The target is a plasmid stabilization system protein from Flavobacterium.

Target sequence: MKKKHRLIITAQAEINISDAFEYYEYNQPHVGEYFLSVLEKCFLSIETNPEIYKIAFSNFRQAKVPKFPFVVIYKVELNEIIVAKVFHTYRNPIKKIK

Starting nanobody binder (both chains numbered sequentially): QVQLVESGGGLVQAGGSLRLSCAASGFDFGKANMHWYRQAPGKEREWVAAIRAGGGSTHYADSVKGRFTISRDNAKNTVYLQMNSLKPEDTAVYYCNVIRFSPGKFIKFYWGQGTQVTVSA

In silico complex, binder last:
């Protein structure tokens, strides 16, 4: 049986996702919903194979969200996957540095 | 468990006003962005307004800008929709919504039961 990691979305990442949803949905109906569907598939890919995306900084990995200029910043712990941030690569570079 | 209960709907003449309320429980309301949606008969559900956590910035669909105001009372775990200058086109079931995140489900939309708003000509 494959090793299981519990994927946990942090409070910061929840805020990031909600803000992105609102941004897209406000501009065009259903685009925010599409963003969330693509993001959920990205989370499923990470949960299925936590090391599929390369290490970007320290022990954090970076997964590009298909079709959107967003990245998922996560790390793999013993039995957990911690989604730390979901942020826009071009609109808010300062949030990446934080 | 997440619960959202809308109230304040009813029958009103065009040009009139209504105030909708949504009582929320089962999550950290003060840290959640809250939304209103509506669905007219035979149409897809559409987003109406959003209010962010923290500073409480607001956003509106073009069809309601200047007429509707979303607000929140974090002490009462309640979000409101003040609807002014109502038009027959505003006739719909209005839903309160929150997006939540949990292990195993990742992203889930929660909806209330809805409250009917009917605007007569």
């Amino acid at each position: 049986m494959k090793k299981k990691h519990r994927l946990i979305i942090t409070a910061q990442a929840e805020i990031n996702i909600s803000d992105a949803f609102e941004y897209y949905e406000y501009n065009q109906p259903h685009v925010g919903e599409y963003f969330l569907s693509v993001l959920e598939k990205c989370f499923l890919s990470i949960e299925t194979n936590p090391e599929i995306y390369k290490i970007a900084f320290s022990n954090f990995r970076q997964a590009k969200v298909p079709k959107f200029p967003f990245v998922v910043i996560y790390k793999v712990e013993l039995n957990e996957i911690i989604v730390a941030k979901v942020f826009h690569t071009y609109r808010n570079p300062i949030k990446k540095i934080k | 468990q997440v619960q959202l209960v809308e109230s304040g709907g009813g029958l009103v003449q065009a040009g009139g006003s209504l105030r909708l309320s949504c009582a929320a429980s089962g999550f950290d309301f003060g840290k959640a962005n809250m939304h209103w949606y509506r669905q007219a008969p035979g149409k897809e559900r559409e987003w109406v307004a959003a209010i962010r956590a923290g500073g409480g910035s607001t956003h509106y669909a073009d069809s309601v800008k200047g007429r509707f105001t979303i607000s929140r009372d974090n002490a009462k775990n309640t979000v409101y929709l003040q609807m002014n200058s109502l038009k027959p086109e505003d006739t719909a079931v209005y839903y309160c919504n929150v997006i939540r995140f949990s292990p195993g489900k990742f992203i889930k939309f929660y909806w209330g039961q809805g409250t009917q708003v009917t605007v007569s000509a």

Every structure and binding outcome described here is computed, not measured.

## Variant 1

Lys105Gly removes a CDR3 side chain that only grazes target Glu40. Versus the starting design, this variant is probably the stronger binder, and it becomes the running best. Gly105 lies lightly against target Leu7, Ile9, Glu40 and Phe43. Binder Ile107 gains a backbone hydrogen bond to Glu40, while binder Phe106 loses its packing on Leu7, Glu40 and Phe43. Glycine's flexibility may let the loop settle differently.

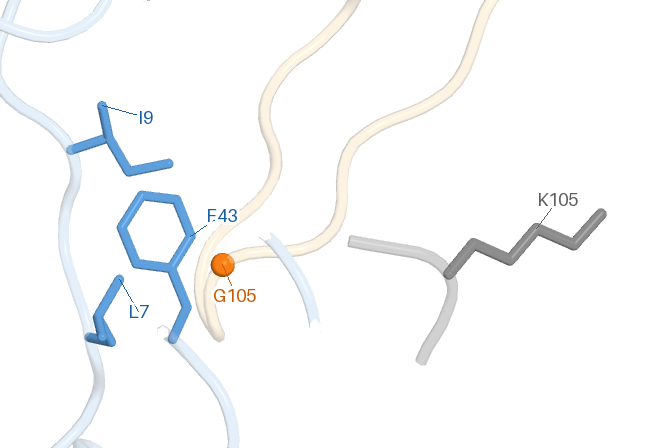
Lys105Gly near target Leu7, Ile9 and Phe43, with the old binder overlaid on the new pose (old side chain gray, new residue orange, target blue). Dashes in these pictures mark polar contacts in a single prediction; the text follows the consensus of the predictions, so the two can differ.

## Variant 2

Arg52Lys alters a CDR2 residue salt-bridged to target Asp19, and Gly105Glu replaces the lightly touching glycine. Carrying both, the binder probably binds no differently from the running best, and neither is kept. Lys52 bridges target Asp19 and Glu22. Binder Phe106 regains packing, but binder Gly104 loses its backbone hydrogen bond with target Leu7. Gains and losses may cancel.

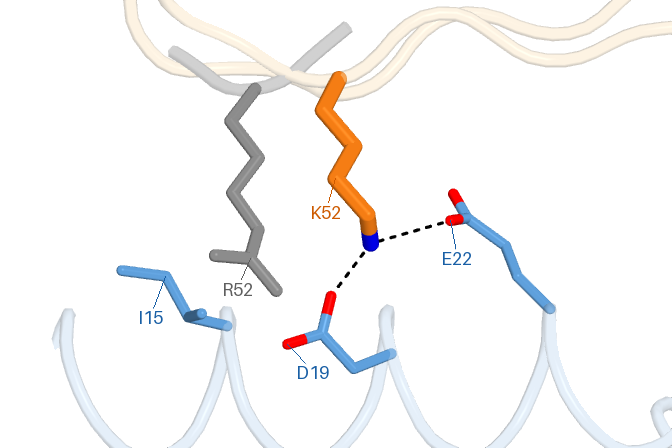
Arg52Lys with target Ile15, Asp19 and Glu22.

## Variant 3

Phe101His and Pro103Arg change CDR3 residues that pack on target Ile9, Glu14 and Ile17, and on target Arg6, respectively. Binding is expected to decrease sharply relative to the running best. No reliable pose emerges. A polar ring beside two isoleucines, or a positive charge beside Arg6, could be responsible.

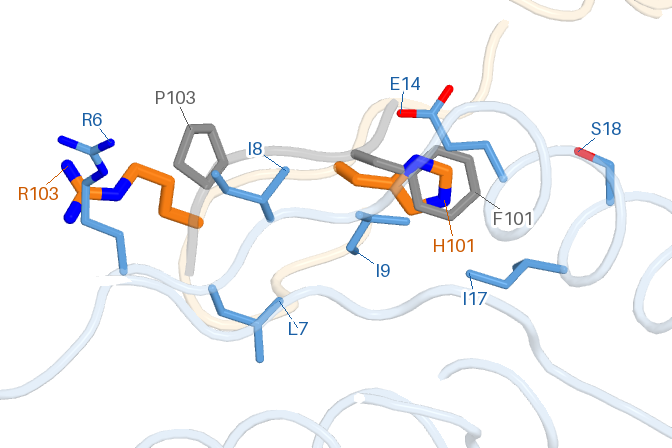
Phe101His and Pro103Arg with target Arg6, Leu7, Ile8, Ile9, Glu14, Ile17 and Ser18.

## Variant 4

Phe109Trp enlarges a CDR3 ring resting on target Phe21, Glu33 and Leu36. The variant's predicted affinity decreases. Tryptophan touches the same residues, so the contacts do not explain the loss, though its bulk may fit poorly.

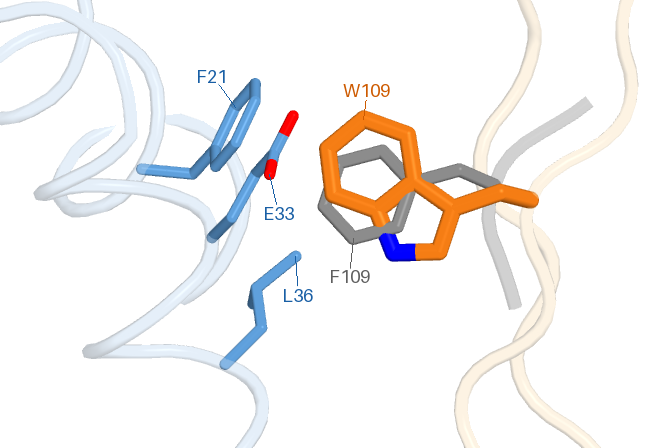
Phe109Trp with target Phe21, Glu33 and Leu36.

## Variant 5

Pro103Asp puts an acid where proline packs on target Arg6. The substitution is predicted to be neutral for binding and is not kept. Aspartate preserves the packing and adds a salt bridge to Arg6, whose benefit may be offset by the cost of shedding water.

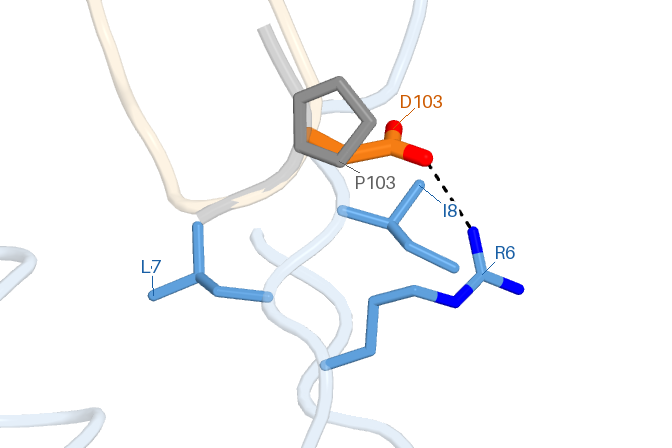
Pro103Asp with target Arg6, Leu7 and Ile8.

## Variant 6

Pro103Ile replaces the same proline, and Phe106Arg replaces a CDR3 ring that now only brushes target Glu40. This variant is probably a stronger binder than the running best, and both substitutions carry forward. Ile103 still packs on target Arg6, and Arg106 hardly reaches Glu40. These unchanged contacts explain little, and neither substitution can be credited alone.

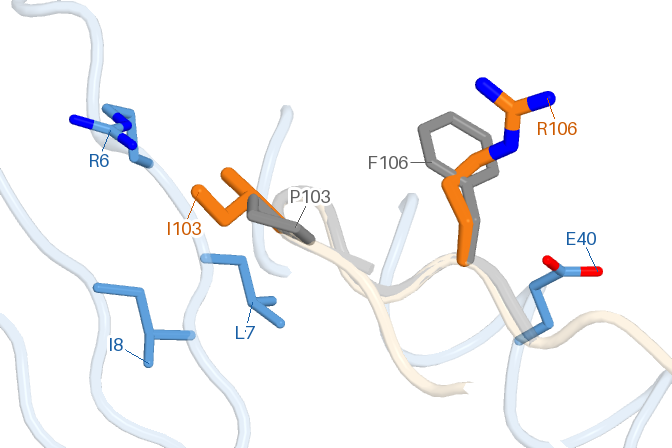
Pro103Ile and Phe106Arg with target Arg6, Leu7, Ile8 and Glu40.

## Variant 7

Arg52Gly deletes the side chain that packs and forms a salt bridge with target Asp19. Carrying it, the binder is probably weaker than the running best. Glycine makes no lasting target contact, suggesting that this acidic stretch of helix favors a positive partner.

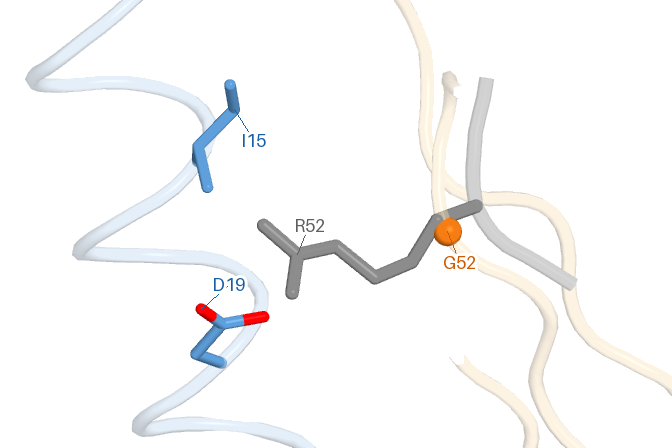
Arg52Gly with target Ile15 and Asp19.

## Variant 8

Arg52Lys again alters the partner of target Asp19, while Phe109Leu shrinks the side chain on target Phe21, Glu33 and Leu36. Binding is expected to increase greatly, and this variant becomes the running best. Lys52 bridges both Asp19 and Glu22, and Leu109 keeps all three neighbors. Binder Asn33 gains a hydrogen bond to target Glu22, and framework Tyr37 now packs on and hydrogen-bonds to target Glu25. The binder may sit more snugly along this helix, although the two substitutions' shares are unresolved.

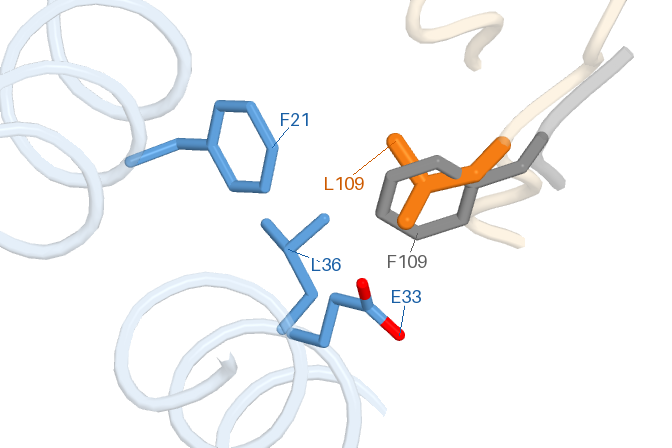
Phe109Leu with target Phe21, Glu33 and Leu36.

## Variant 9

Gly104Arg adds a side chain where the CDR3 backbone hydrogen-bonds to the backbone of target Leu7, a strand residue. Predicted affinity decreases. Arginine keeps that bond and forms a salt bridge with target Glu47, but also approaches target Lys4. Charge repulsion or lost backbone freedom may outweigh the new pairing.

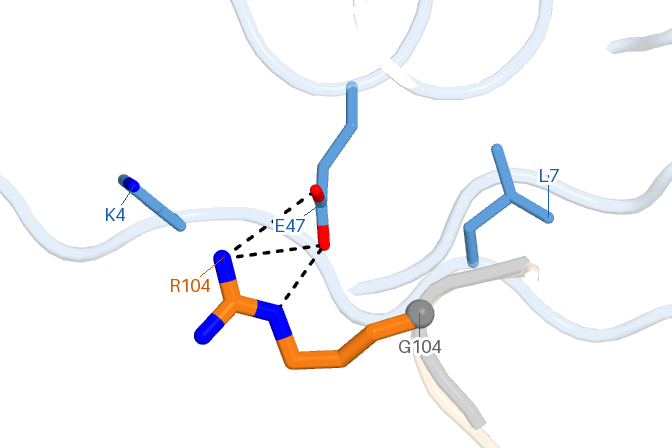
Gly104Arg with target Lys4, Leu7 and Glu47.

## Variant 10

Gly104Trp and Gly105Val replace both the glycine bonded to target Leu7 and its lightly touching neighbor. The pair is a predicted loss for binding. Trp104 finds no stable contact, and Val105 only skims target Glu40. Binder Arg106 gains a salt bridge to Glu40, but binder Ile107 loses its backbone bond there. The added bulk plausibly displaces the loop.

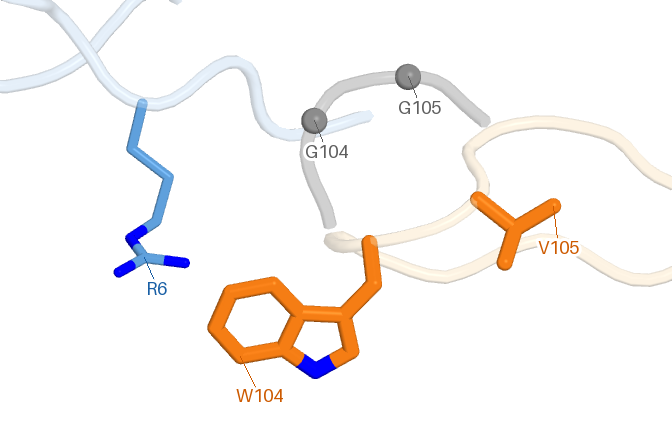
Gly104Trp and Gly105Val near target Arg6, with the old binder overlaid on the new pose.

## Variant 11

Ile107Thr changes a CDR3 residue that packs on target Leu36, Leu39 and Phe43 and bonds through its backbone to Glu40. Versus the running best, this variant is probably a far weaker binder. Threonine retains only marginal contact with Leu36 and Glu40, and binder Phe101 loses target Ile9. A smaller, polar side chain appears ill suited to this hydrophobic helix face.

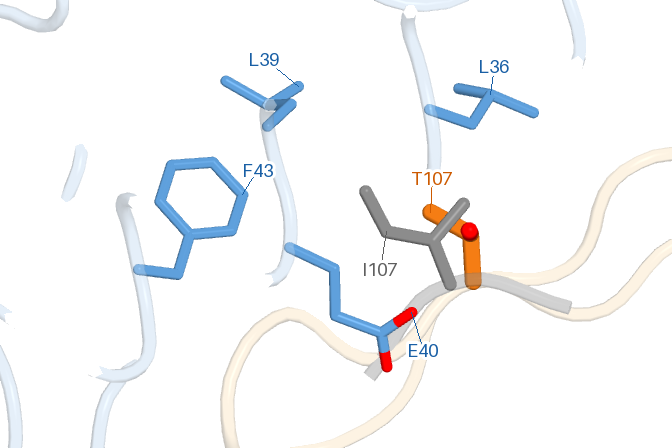
Ile107Thr with target Leu36, Leu39, Glu40 and Phe43.

## Variant 12

Gly105Ala adds a methyl group where glycine lightly meets target Leu7, Ile9, Glu40 and Phe43. With it, the binder is probably weaker than the running best. Alanine packs on Leu7 and Phe43, so the loss comes despite added contact. The loop may prefer a conformation most accessible to glycine.

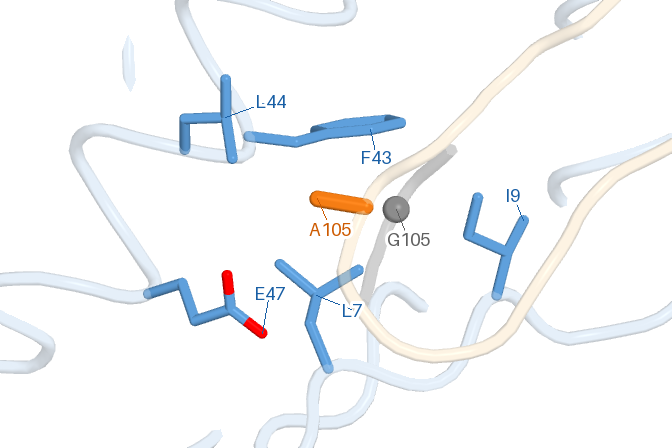
Gly105Ala with target Leu7, Ile9, Phe43, Leu44 and Glu47.

## Variant 13

Phe101Leu replaces the ring lying on target Ile9, Glu14 and Ile17. Binding is expected to fall steeply relative to the running best. Leucine keeps Ile9 and Glu14 but misses Ile17, and new contacts elsewhere, including a salt bridge from binder Arg45 to target Glu33, do not compensate. This site seems to need phenylalanine's broad nonpolar surface.

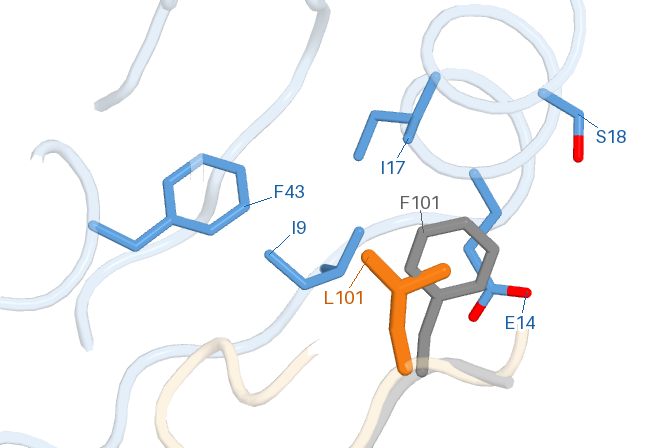
Phe101Leu with target Ile9, Glu14, Ile17, Ser18 and Phe43.

## Variant 14

Gly105Ser introduces a hydroxyl at the glycine beside target Leu7, Ile9, Glu40 and Phe43. Predicted affinity decreases greatly. Serine packs on Phe43 and hydrogen-bonds to target Glu47, so its contacts do not account for the drop. It may constrain the loop as alanine seems to, while also placing a polar group among hydrophobic residues.

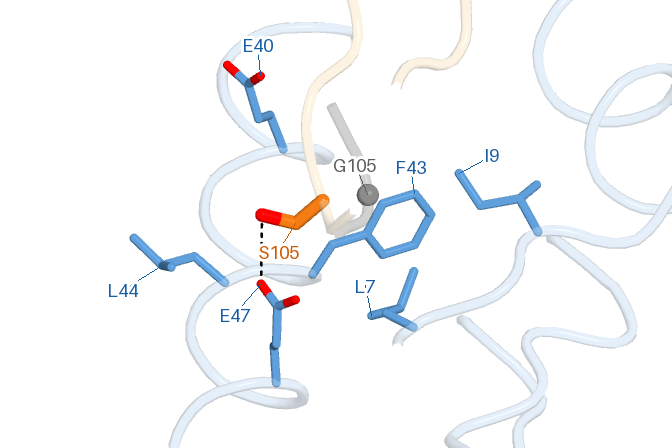
Gly105Ser with target Leu7, Ile9, Glu40, Phe43, Leu44 and Glu47.

## Variant 15

Ile107Leu reshapes the side chain on target Leu36, Leu39 and Phe43, and Leu109Phe restores the ring at target Phe21, Glu33 and Leu36. Together they are a large predicted loss for binding. Leu107 keeps its backbone bond but loses Leu39 and Phe43, Phe109 misses Glu33, and binder Tyr37 releases target Glu25. Either substitution could disturb the fit.

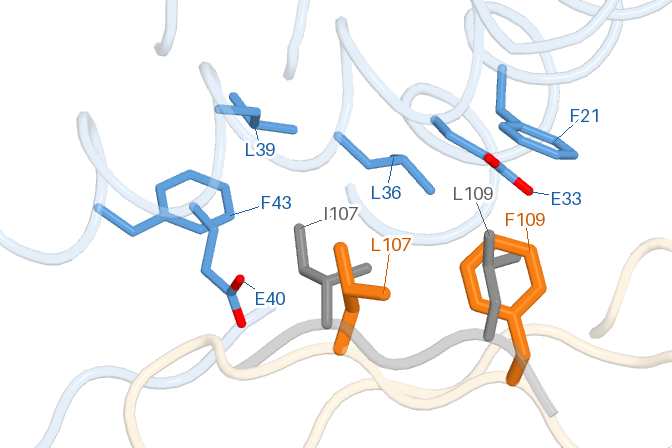
Ile107Leu and Leu109Phe with target Phe21, Glu33, Leu36, Leu39, Glu40 and Phe43.

## Variant 16

Arg106Phe changes a residue just grazing target Glu40, while Ile107Leu again alters the contact with target Leu36, Leu39 and Phe43. Versus the running best, this variant is probably much the weaker binder. Both positions keep their contacts, which leaves the loss unexplained. Leu107 is shared with variant 15, hinting that isoleucine's branching matters, but it is never tested alone.

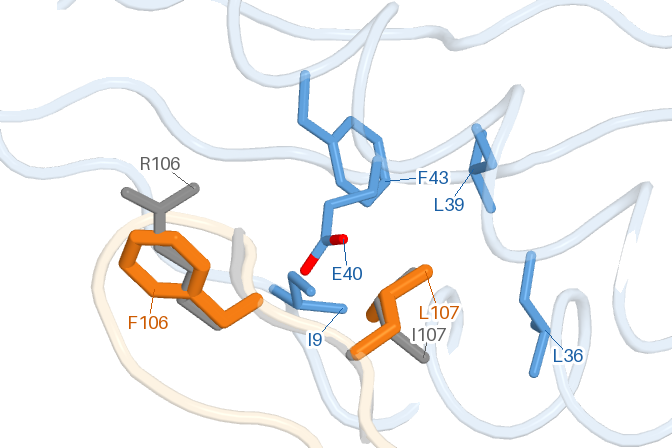
Arg106Phe and Ile107Leu with target Ile9, Leu36, Leu39, Glu40 and Phe43.

## Final design

Variant 8 is the best overall, carrying Arg52Lys, Pro103Ile, Lys105Gly, Phe106Arg and Phe109Leu. It has a confidently modelled interface and is predicted to bind far more strongly than the starting design.

Final sequence: QVQLVESGGGLVQAGGSLRLSCAASGFDFGKANMHWYRQAPGKEREWVAAIKAGGGSTHYADSVKGRFTISRDNAKNTVYLQMNSLKPEDTAVYYCNVIRFSIGGRIKLYWGQGTQVTVSA

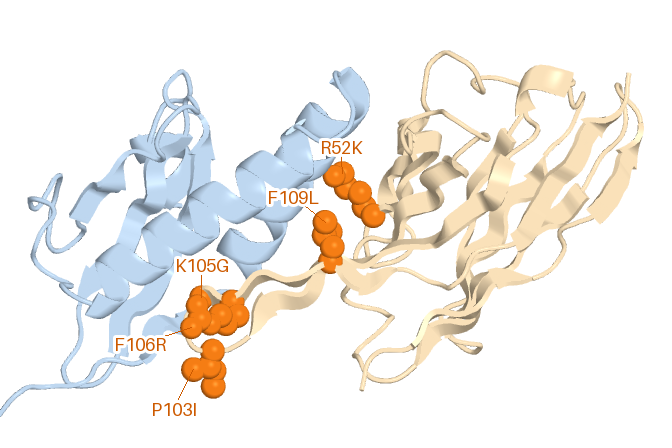
The final complex, with the target pale blue, the binder pale orange and side chains differing from the start as orange spheres.

## What the predictions favor

The predictions favor closely fitted hydrophobic side chains in CDR3: phenylalanine at 101 against target Ile9, Glu14 and Ile17, and isoleucine at 107 against target Leu36, Leu39 and Phe43. The best design also places leucine at 109 against target Phe21 and Leu36. Glycines at 104 and 105 are preferred, probably helping the loop form its backbone bonds to target Leu7 and Glu40.

The target's acidic Asp19 and Glu22 favor a positive residue at binder position 52. Binder Asn33, His35 and Tyr37 add hydrogen bonds to target Glu22 and Glu25, though these positions are not varied. Position 103 appears more tolerant, accepting proline, aspartate or isoleucine beside target Arg6.

The predictions argue against smaller or polar replacements at 101 and 107, tryptophan at 109, removing the side chain at 52, and adding side chains at 104 or 105, even ones that make new contacts.